The target is the stage 0 sporulation protein A homolog from Eubacteriales, and the sequence used here may be a single domain of it.

Target sequence: MNNSLGETLRHLRIQKGLSQQQCADLIHVDRSSIANWETGRRMPDADMLAQISNALNVDVSYLIGLSYKQETEINVIMVDDERIILTGGIPVIQRVLPDASVNGFIKPSEALNFARENKVAIAFLDIEIGKVSGLSLCQDLLTINPLTNVIFLTAYAEYSLDAWDTGACGFLLKPISDVAVKKQLAKLRHPFHGGENT

The binder is a nanobody, with this starting sequence: QVKLQESGGGLVQPGESLTLSCAVSVRLSDFSRLGWYRQAPGKQREMVASILTMGTAKYLDSVKGRFTVSRDNTKNTVKLQMNSLKPEDTAIYYCNARSLGRRGPEDYWGQGTQVTVSS

Both chains are numbered sequentially, without an antibody numbering scheme. The site on the target combines a hydrophobic patch (Ile127, Leu135, Tyr159, Ala163, Phe171) with polar residues (Ser136, Gln139) and acidic ones (Glu128, Asp140, Asp165). Of the nanobody's three binding loops, CDR1 meets the target helix carrying Ser136, CDR2 lies against the loop around Asp165, and CDR3 covers the hydrophobic patch. All structures and binding effects here come from computation rather than experiment. Every mutation is in the binder and is made on the current lead, initially the starting design.

## Mutant 1

Three mutations come together: aspartate 30 to tryptophan, serine 32 to aspartate and arginine 102 to leucine. Predicted affinity decreases sharply. In the lead, Asp30 hydrogen bonds to target Ser136, Ser32 grazes target Leu135, and Arg102 forms a salt bridge with target Glu128. The mutant has no reliable bound structure. Losing two polar anchors while placing a charge near a leucine is a plausible cause.

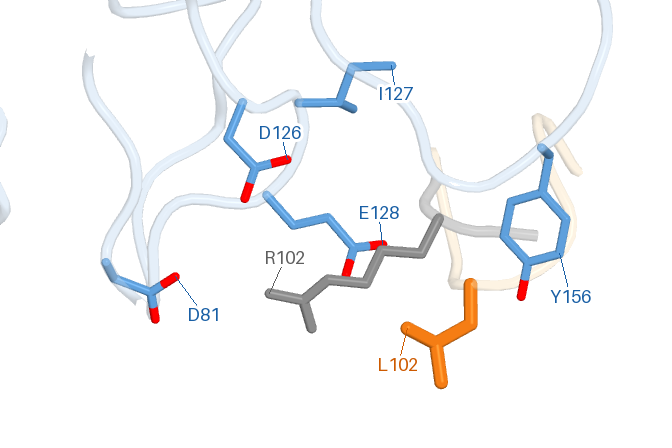
Arginine 102 to leucine, with the old side chain in gray, the new one in orange, and target residues including Asp126 and Glu128 in blue. Each close-up shows one of several predicted models, with close polar atoms joined by dashes; the description keeps to bonds found in a majority of the models.

## Mutant 2

Changing phenylalanine 31 to tyrosine, threonine 56 to histidine and arginine 102 to isoleucine greatly decreases predicted affinity. Phe31 and Thr56 only brush the target, whereas Arg102 pairs with its Glu128, which isoleucine cannot do. That makes position 102 a suspect, although the mutant cannot be placed with confidence and the three effects are inseparable.

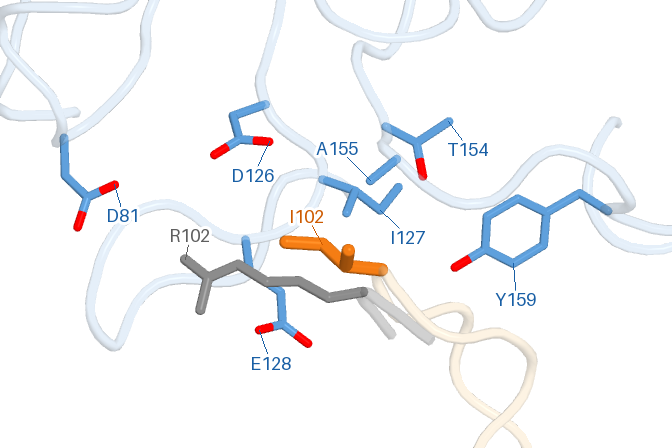
Arginine 102 to isoleucine, overlaid on the lead's pose near target Asp126, Ile127 and Glu128.

## Mutant 3

A single mutation, leucine 100 to tyrosine, brings a large decrease in predicted affinity. Leu100 in CDR3 nestles among target Ile127, Leu135, Tyr159, Ala163 and Phe171. No convincing complex forms with tyrosine, probably because its rigid ring and polar hydroxyl fit this hydrophobic pocket poorly.

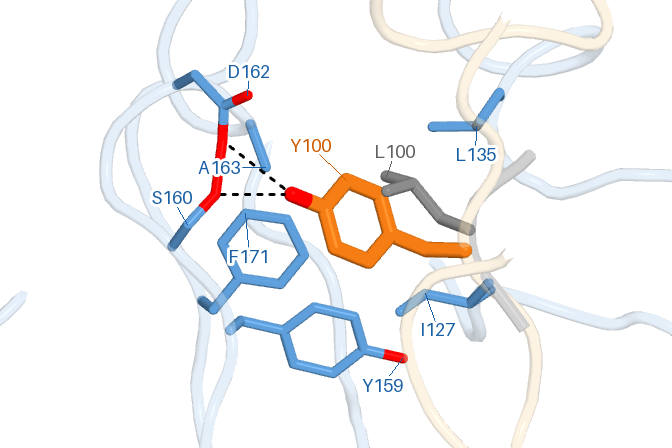
Leucine 100 to tyrosine among target Ile127, Leu135, Tyr159 and Phe171.

## Mutant 4

With glycine 104 to lysine, predicted affinity decreases steeply. Gly104 makes only glancing contact with target Tyr156 and Tyr159, yet the mutant's placement is uncertain. Glycine may allow a CDR3 turn that lysine disfavors, or there may be no room for a long side chain.

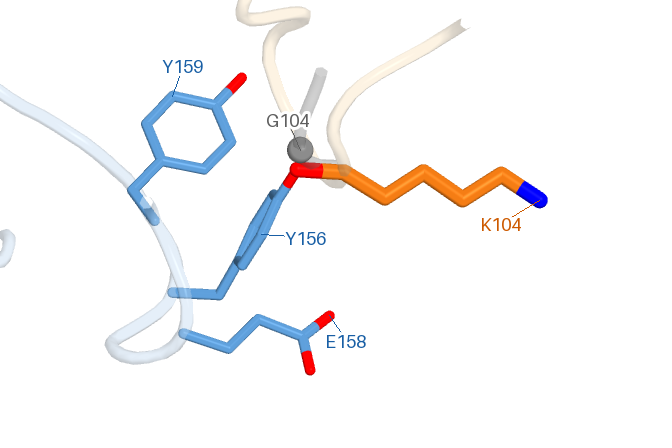
Glycine 104 to lysine beside target Tyr156, Glu158 and Tyr159.

## Mutant 5

This mutant combines arginine 33 to asparagine, leucine 52 to isoleucine and arginine 103 to methionine. Predicted affinity decreases greatly. In the lead, Leu52 rests against target Asp165, while the two arginines hardly reach the target. The mutant yields no dependable pose, so either the altered shape at position 52 or the loss of positive charge near an acidic surface could be responsible.

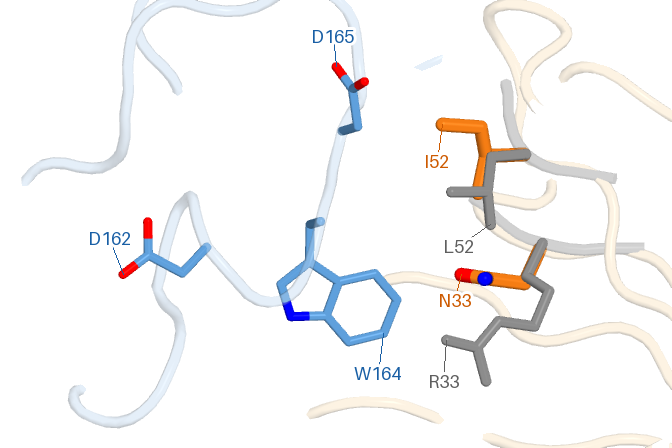
Leucine 52 to isoleucine and arginine 33 to asparagine, with target Asp162, Trp164 and Asp165.

## Mutant 6

Mutating arginine 33 to phenylalanine decreases predicted affinity. Arg33 skims target Asp162, and phenylalanine finds no steady partner, although binder Arg98 and Pro105 gain packing against target Trp164. The contacts do not readily explain the decrease, but arginine may supply longer-range attraction to the acidic site.

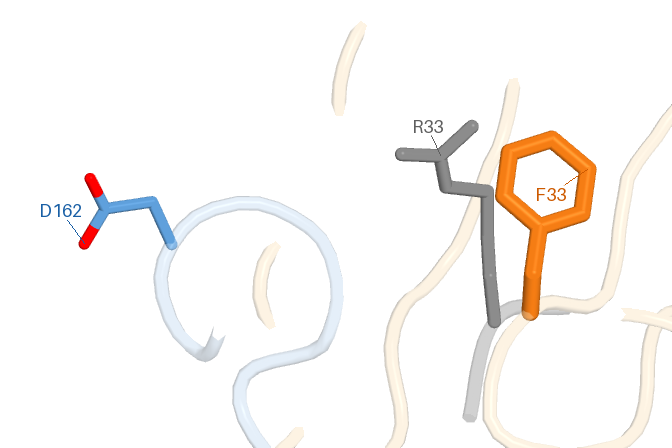
Arginine 33 to phenylalanine near target Asp162.

## Mutant 7

The mutation is lysine 58 to leucine, in CDR2, and predicted affinity decreases sharply. Lys58 has no stable contact with the target, yet the mutant lacks a trustworthy binding mode. Direct contacts leave this result unexplained.

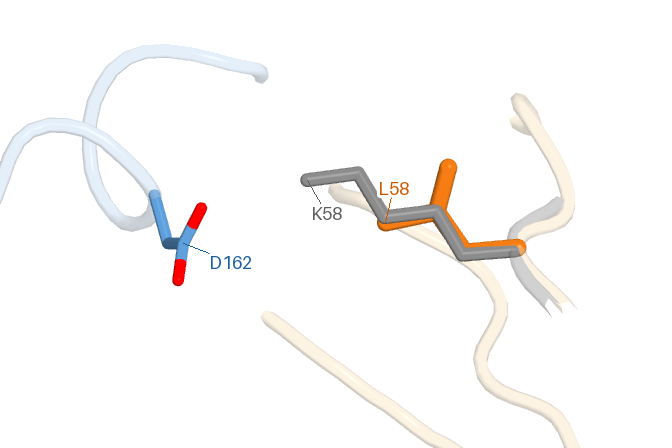
Lysine 58 to leucine, overlaid on the lead's pose, with target Asp162.

## Mutant 8

Together, aspartate 30 to proline, threonine 56 to isoleucine and leucine 100 to valine cause a large decrease in predicted affinity. No well-defined complex emerges. Proline lacks both the carboxylate and the backbone NH of Asp30, which bonds to target Ser136, and valine may be too short for the pocket that Leu100 fills. No one mutation can be singled out.

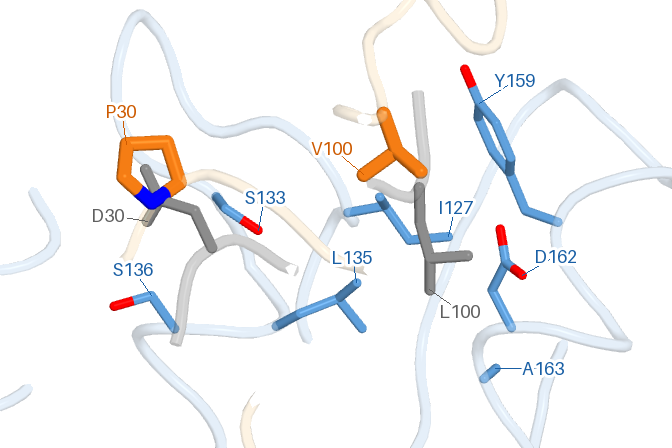
Leucine 100 to valine and aspartate 30 to proline, with target Ile127, Leu135, Ser136 and Tyr159.

## Mutant 9

Aspartate 30 to phenylalanine, made alone, decreases predicted affinity. The ring keeps the packing against target Ser133, but the hydrogen bonds from this position to target Ser136 vanish, as does one from the backbone of binder Ser29. Packing apparently cannot replace this polar network.

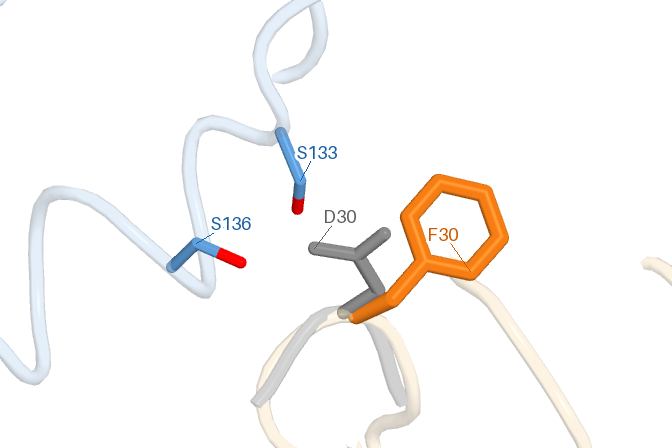
Aspartate 30 to phenylalanine beside target Ser133 and Ser136.

## Mutant 10

With arginine 102 to lysine, predicted affinity increases. Arginine makes hydrogen bonds and a salt bridge to target Glu128. Lysine still lies against Glu128 but forms its salt bridge with target Glu82, so its compact charged tip may suit this acidic cluster better. This mutant becomes the current lead.

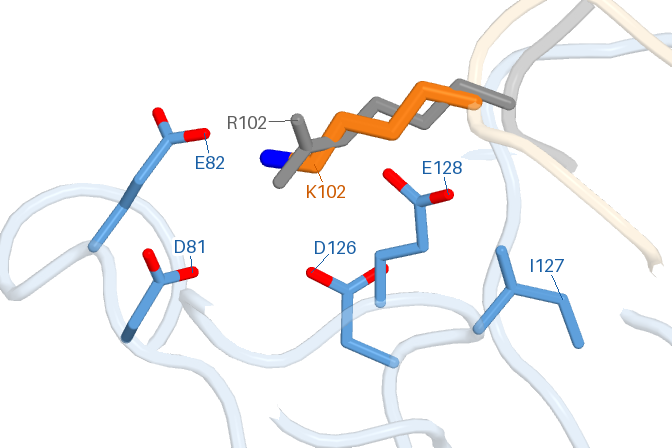
Arginine 102 to lysine near target Glu82, Asp126 and Glu128.

## Mutant 11

Changing lysine 102 to tyrosine greatly decreases predicted affinity. Tyr102 contacts target Thr154, Ala155 and Lys174 and makes new backbone hydrogen bonds, but the salt bridge to target Glu82 is gone. Binder Ser29 and Thr53 also lose packing. Positive charge here seems to be worth more than the new contacts, consistent with mutants 1 and 2.

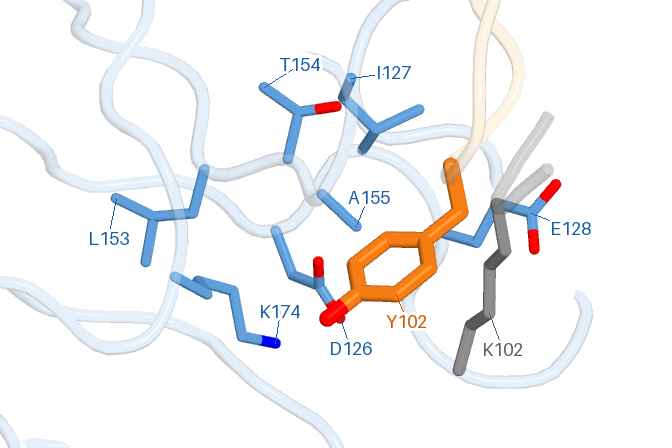
Lysine 102 to tyrosine with target Glu128, Thr154, Ala155 and Lys174.

## Mutant 12

The mutations are serine 29 to threonine, serine 32 to alanine and methionine 54 to glutamine. Predicted affinity increases. Thr29 keeps serine's contacts and restores backbone hydrogen bonds with target Ser136 that the starting design has and mutant 10 lacks. Ala32 sits against target Trp164, where serine makes only faint contacts nearby. Met54 mainly packs against target Asp165 and Thr166, whereas Gln54 stays on Asp165 and hydrogen bonds to target Gln139 and the Thr166 backbone.

A methyl group beside an aromatic ring and an amide among polar groups both make chemical sense, but the credit belongs to the set. All three join Lys102 in the current lead.

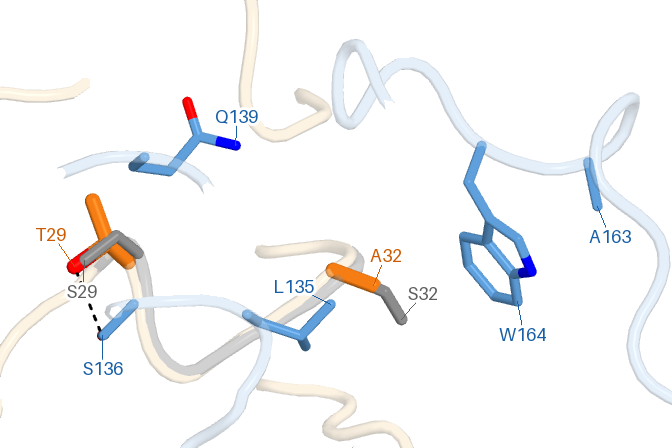
Serine 29 to threonine and serine 32 to alanine, with target Ser136, Gln139 and Trp164.

## Mutant 13

After threonine 29 to lysine, predicted affinity decreases steeply. Lysine gains a salt bridge with target Asp140 but gives up threonine's hydrogen bonds to target Ser136. Binder Arg27 picks up a bond to that serine, while binder Asp30 loses one and binder Leu100 loses contact with target Leu135. A short hydroxyl side chain appears to seat CDR1 better on this helix.

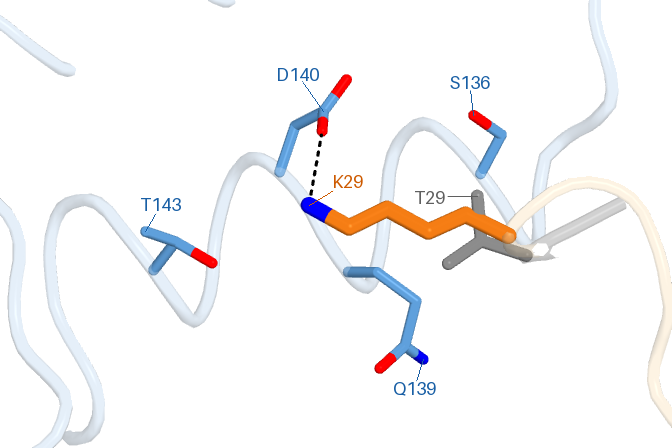
Threonine 29 to lysine beside target Ser136, Gln139 and Asp140.

## Mutant 14

Combining arginine 33 to alanine, threonine 53 to leucine and proline 105 to alanine decreases predicted affinity. Position 33 remains marginal. Leu53 gains packing against target Leu135 and Thr166, but binder positions 53 and 56 lose backbone hydrogen bonds to target Asp165. Ala105 loses most of proline's contact with target Tyr156 and Tyr159. These losses may outweigh the gains, though none is tested alone.

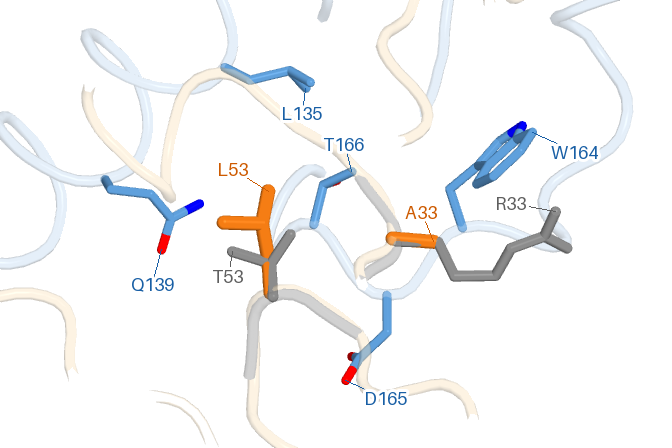
Threonine 53 to leucine and arginine 33 to alanine, with target Leu135, Gln139, Trp164 and Thr166.

## Mutant 15

Serine 99 to arginine leaves predicted affinity essentially unchanged. Serine has no lasting contact, while arginine reaches target Glu128 to form a salt bridge. The cost of desolvating and ordering a long charged side chain may cancel that gain. The current lead keeps Ser99.

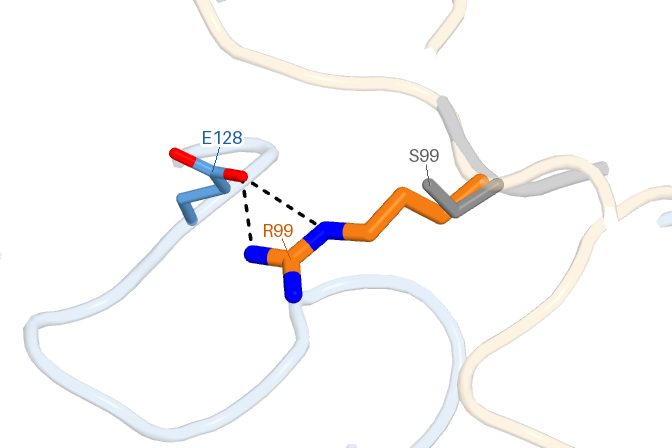
Serine 99 to arginine with target Glu128.

## Mutant 16

Leucine 52 to isoleucine now appears alone, and predicted affinity decreases sharply. Leu52 lies against target Trp164 and Asp165, while its isomer gives no reliable pose. Branching next to the backbone may disturb the fit of CDR2, which could also contribute to the result for mutant 5.

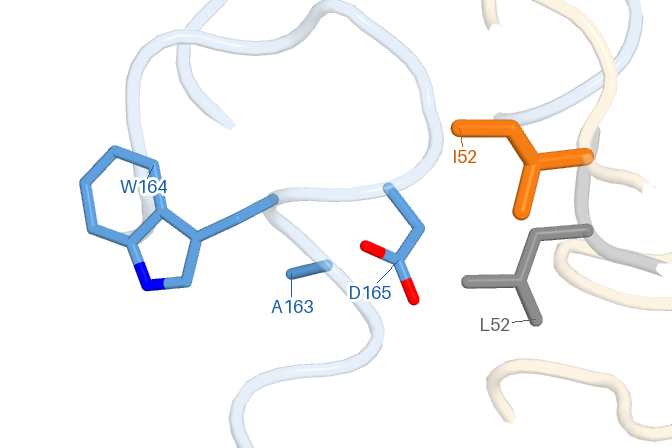
Leucine 52 to isoleucine beside target Ala163, Trp164 and Asp165.

## Mutant 17

This mutant carries threonine 53 to arginine, glycine 55 to alanine and arginine 98 to tyrosine. The decrease in predicted affinity is large. In the lead, the backbones of Thr53 and Gly55 bond to target Asp165, and Arg98 leans on target Trp164. Added bulk may disrupt these contacts, but the modelled complex is too uncertain to show how.

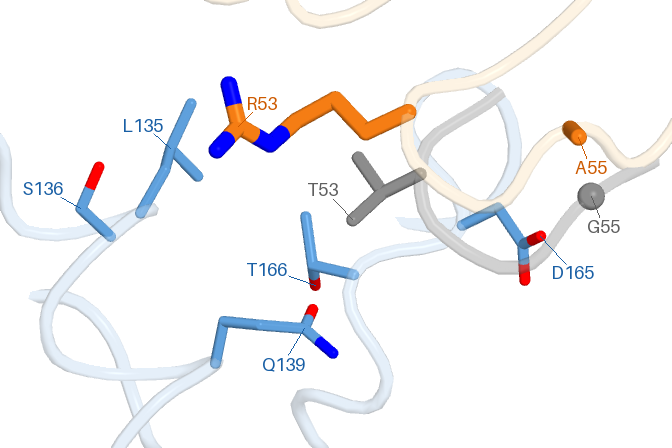
Threonine 53 to arginine and glycine 55 to alanine, with target Gln139, Asp165 and Thr166.

## Mutant 18

Mutating leucine 52 to glycine decreases predicted affinity. This position loses its packing against target Trp164 and only brushes target Asp165, although binder Thr53 and Gln54 gain bonds to the Asp165 backbone. The penalty is smaller than with isoleucine, suggesting that the loop adapts to a gap more easily than to a differently branched side chain.

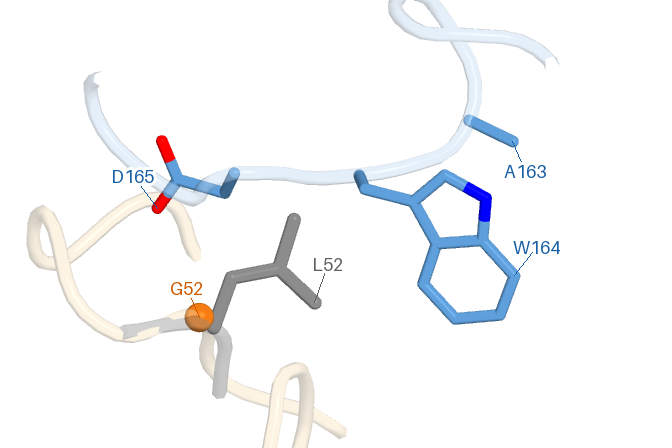
Leucine 52 to glycine beside target Ala163, Trp164 and Asp165.

## The resulting design

The best design overall is mutant 12, which differs from the start by serine 29 to threonine, serine 32 to alanine, methionine 54 to glutamine and arginine 102 to lysine. Its predicted affinity is far higher than that of the starting design, and its interface is modelled with moderate confidence.

Final sequence: QVKLQESGGGLVQPGESLTLSCAVSVRLTDFARLGWYRQAPGKQREMVASILTQGTAKYLDSVKGRFTVSRDNTKNTVKLQMNSLKPEDTAIYYCNARSLGKRGPEDYWGQGTQVTVSS

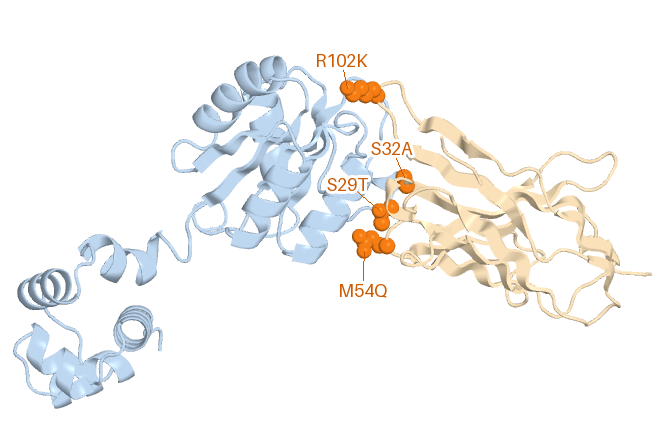
The final complex, with the target in pale blue, the binder in pale orange and the side chains that differ from the start as orange spheres.

In CDR3, the predictions favor leucine at position 100 for the target's hydrophobic pocket, with Gly104 and probably Pro105 beside the target's tyrosines. Position 102 does best with a positive charge, preferably lysine, although the final model shows it only lying against target Glu128, without the salt bridge to Glu82.

In CDR1, they favor short polar side chains, Thr29 and Asp30, that hydrogen bond to target Ser136. In CDR2, they favor Leu52 against target Trp164 and a backbone able to bond to target Asp165. Binder Ala32 and Gln54 suit these surfaces too, but their benefit is seen only together with Thr29.

The predictions argue against aromatic replacements at binder positions 30, 33, 100 and 102, lysine at 29 or 104, isoleucine or glycine at 52, and leucine at 58. Overall, they favor preserving close fit and existing hydrogen bonds over adding bulk or an extra salt bridge.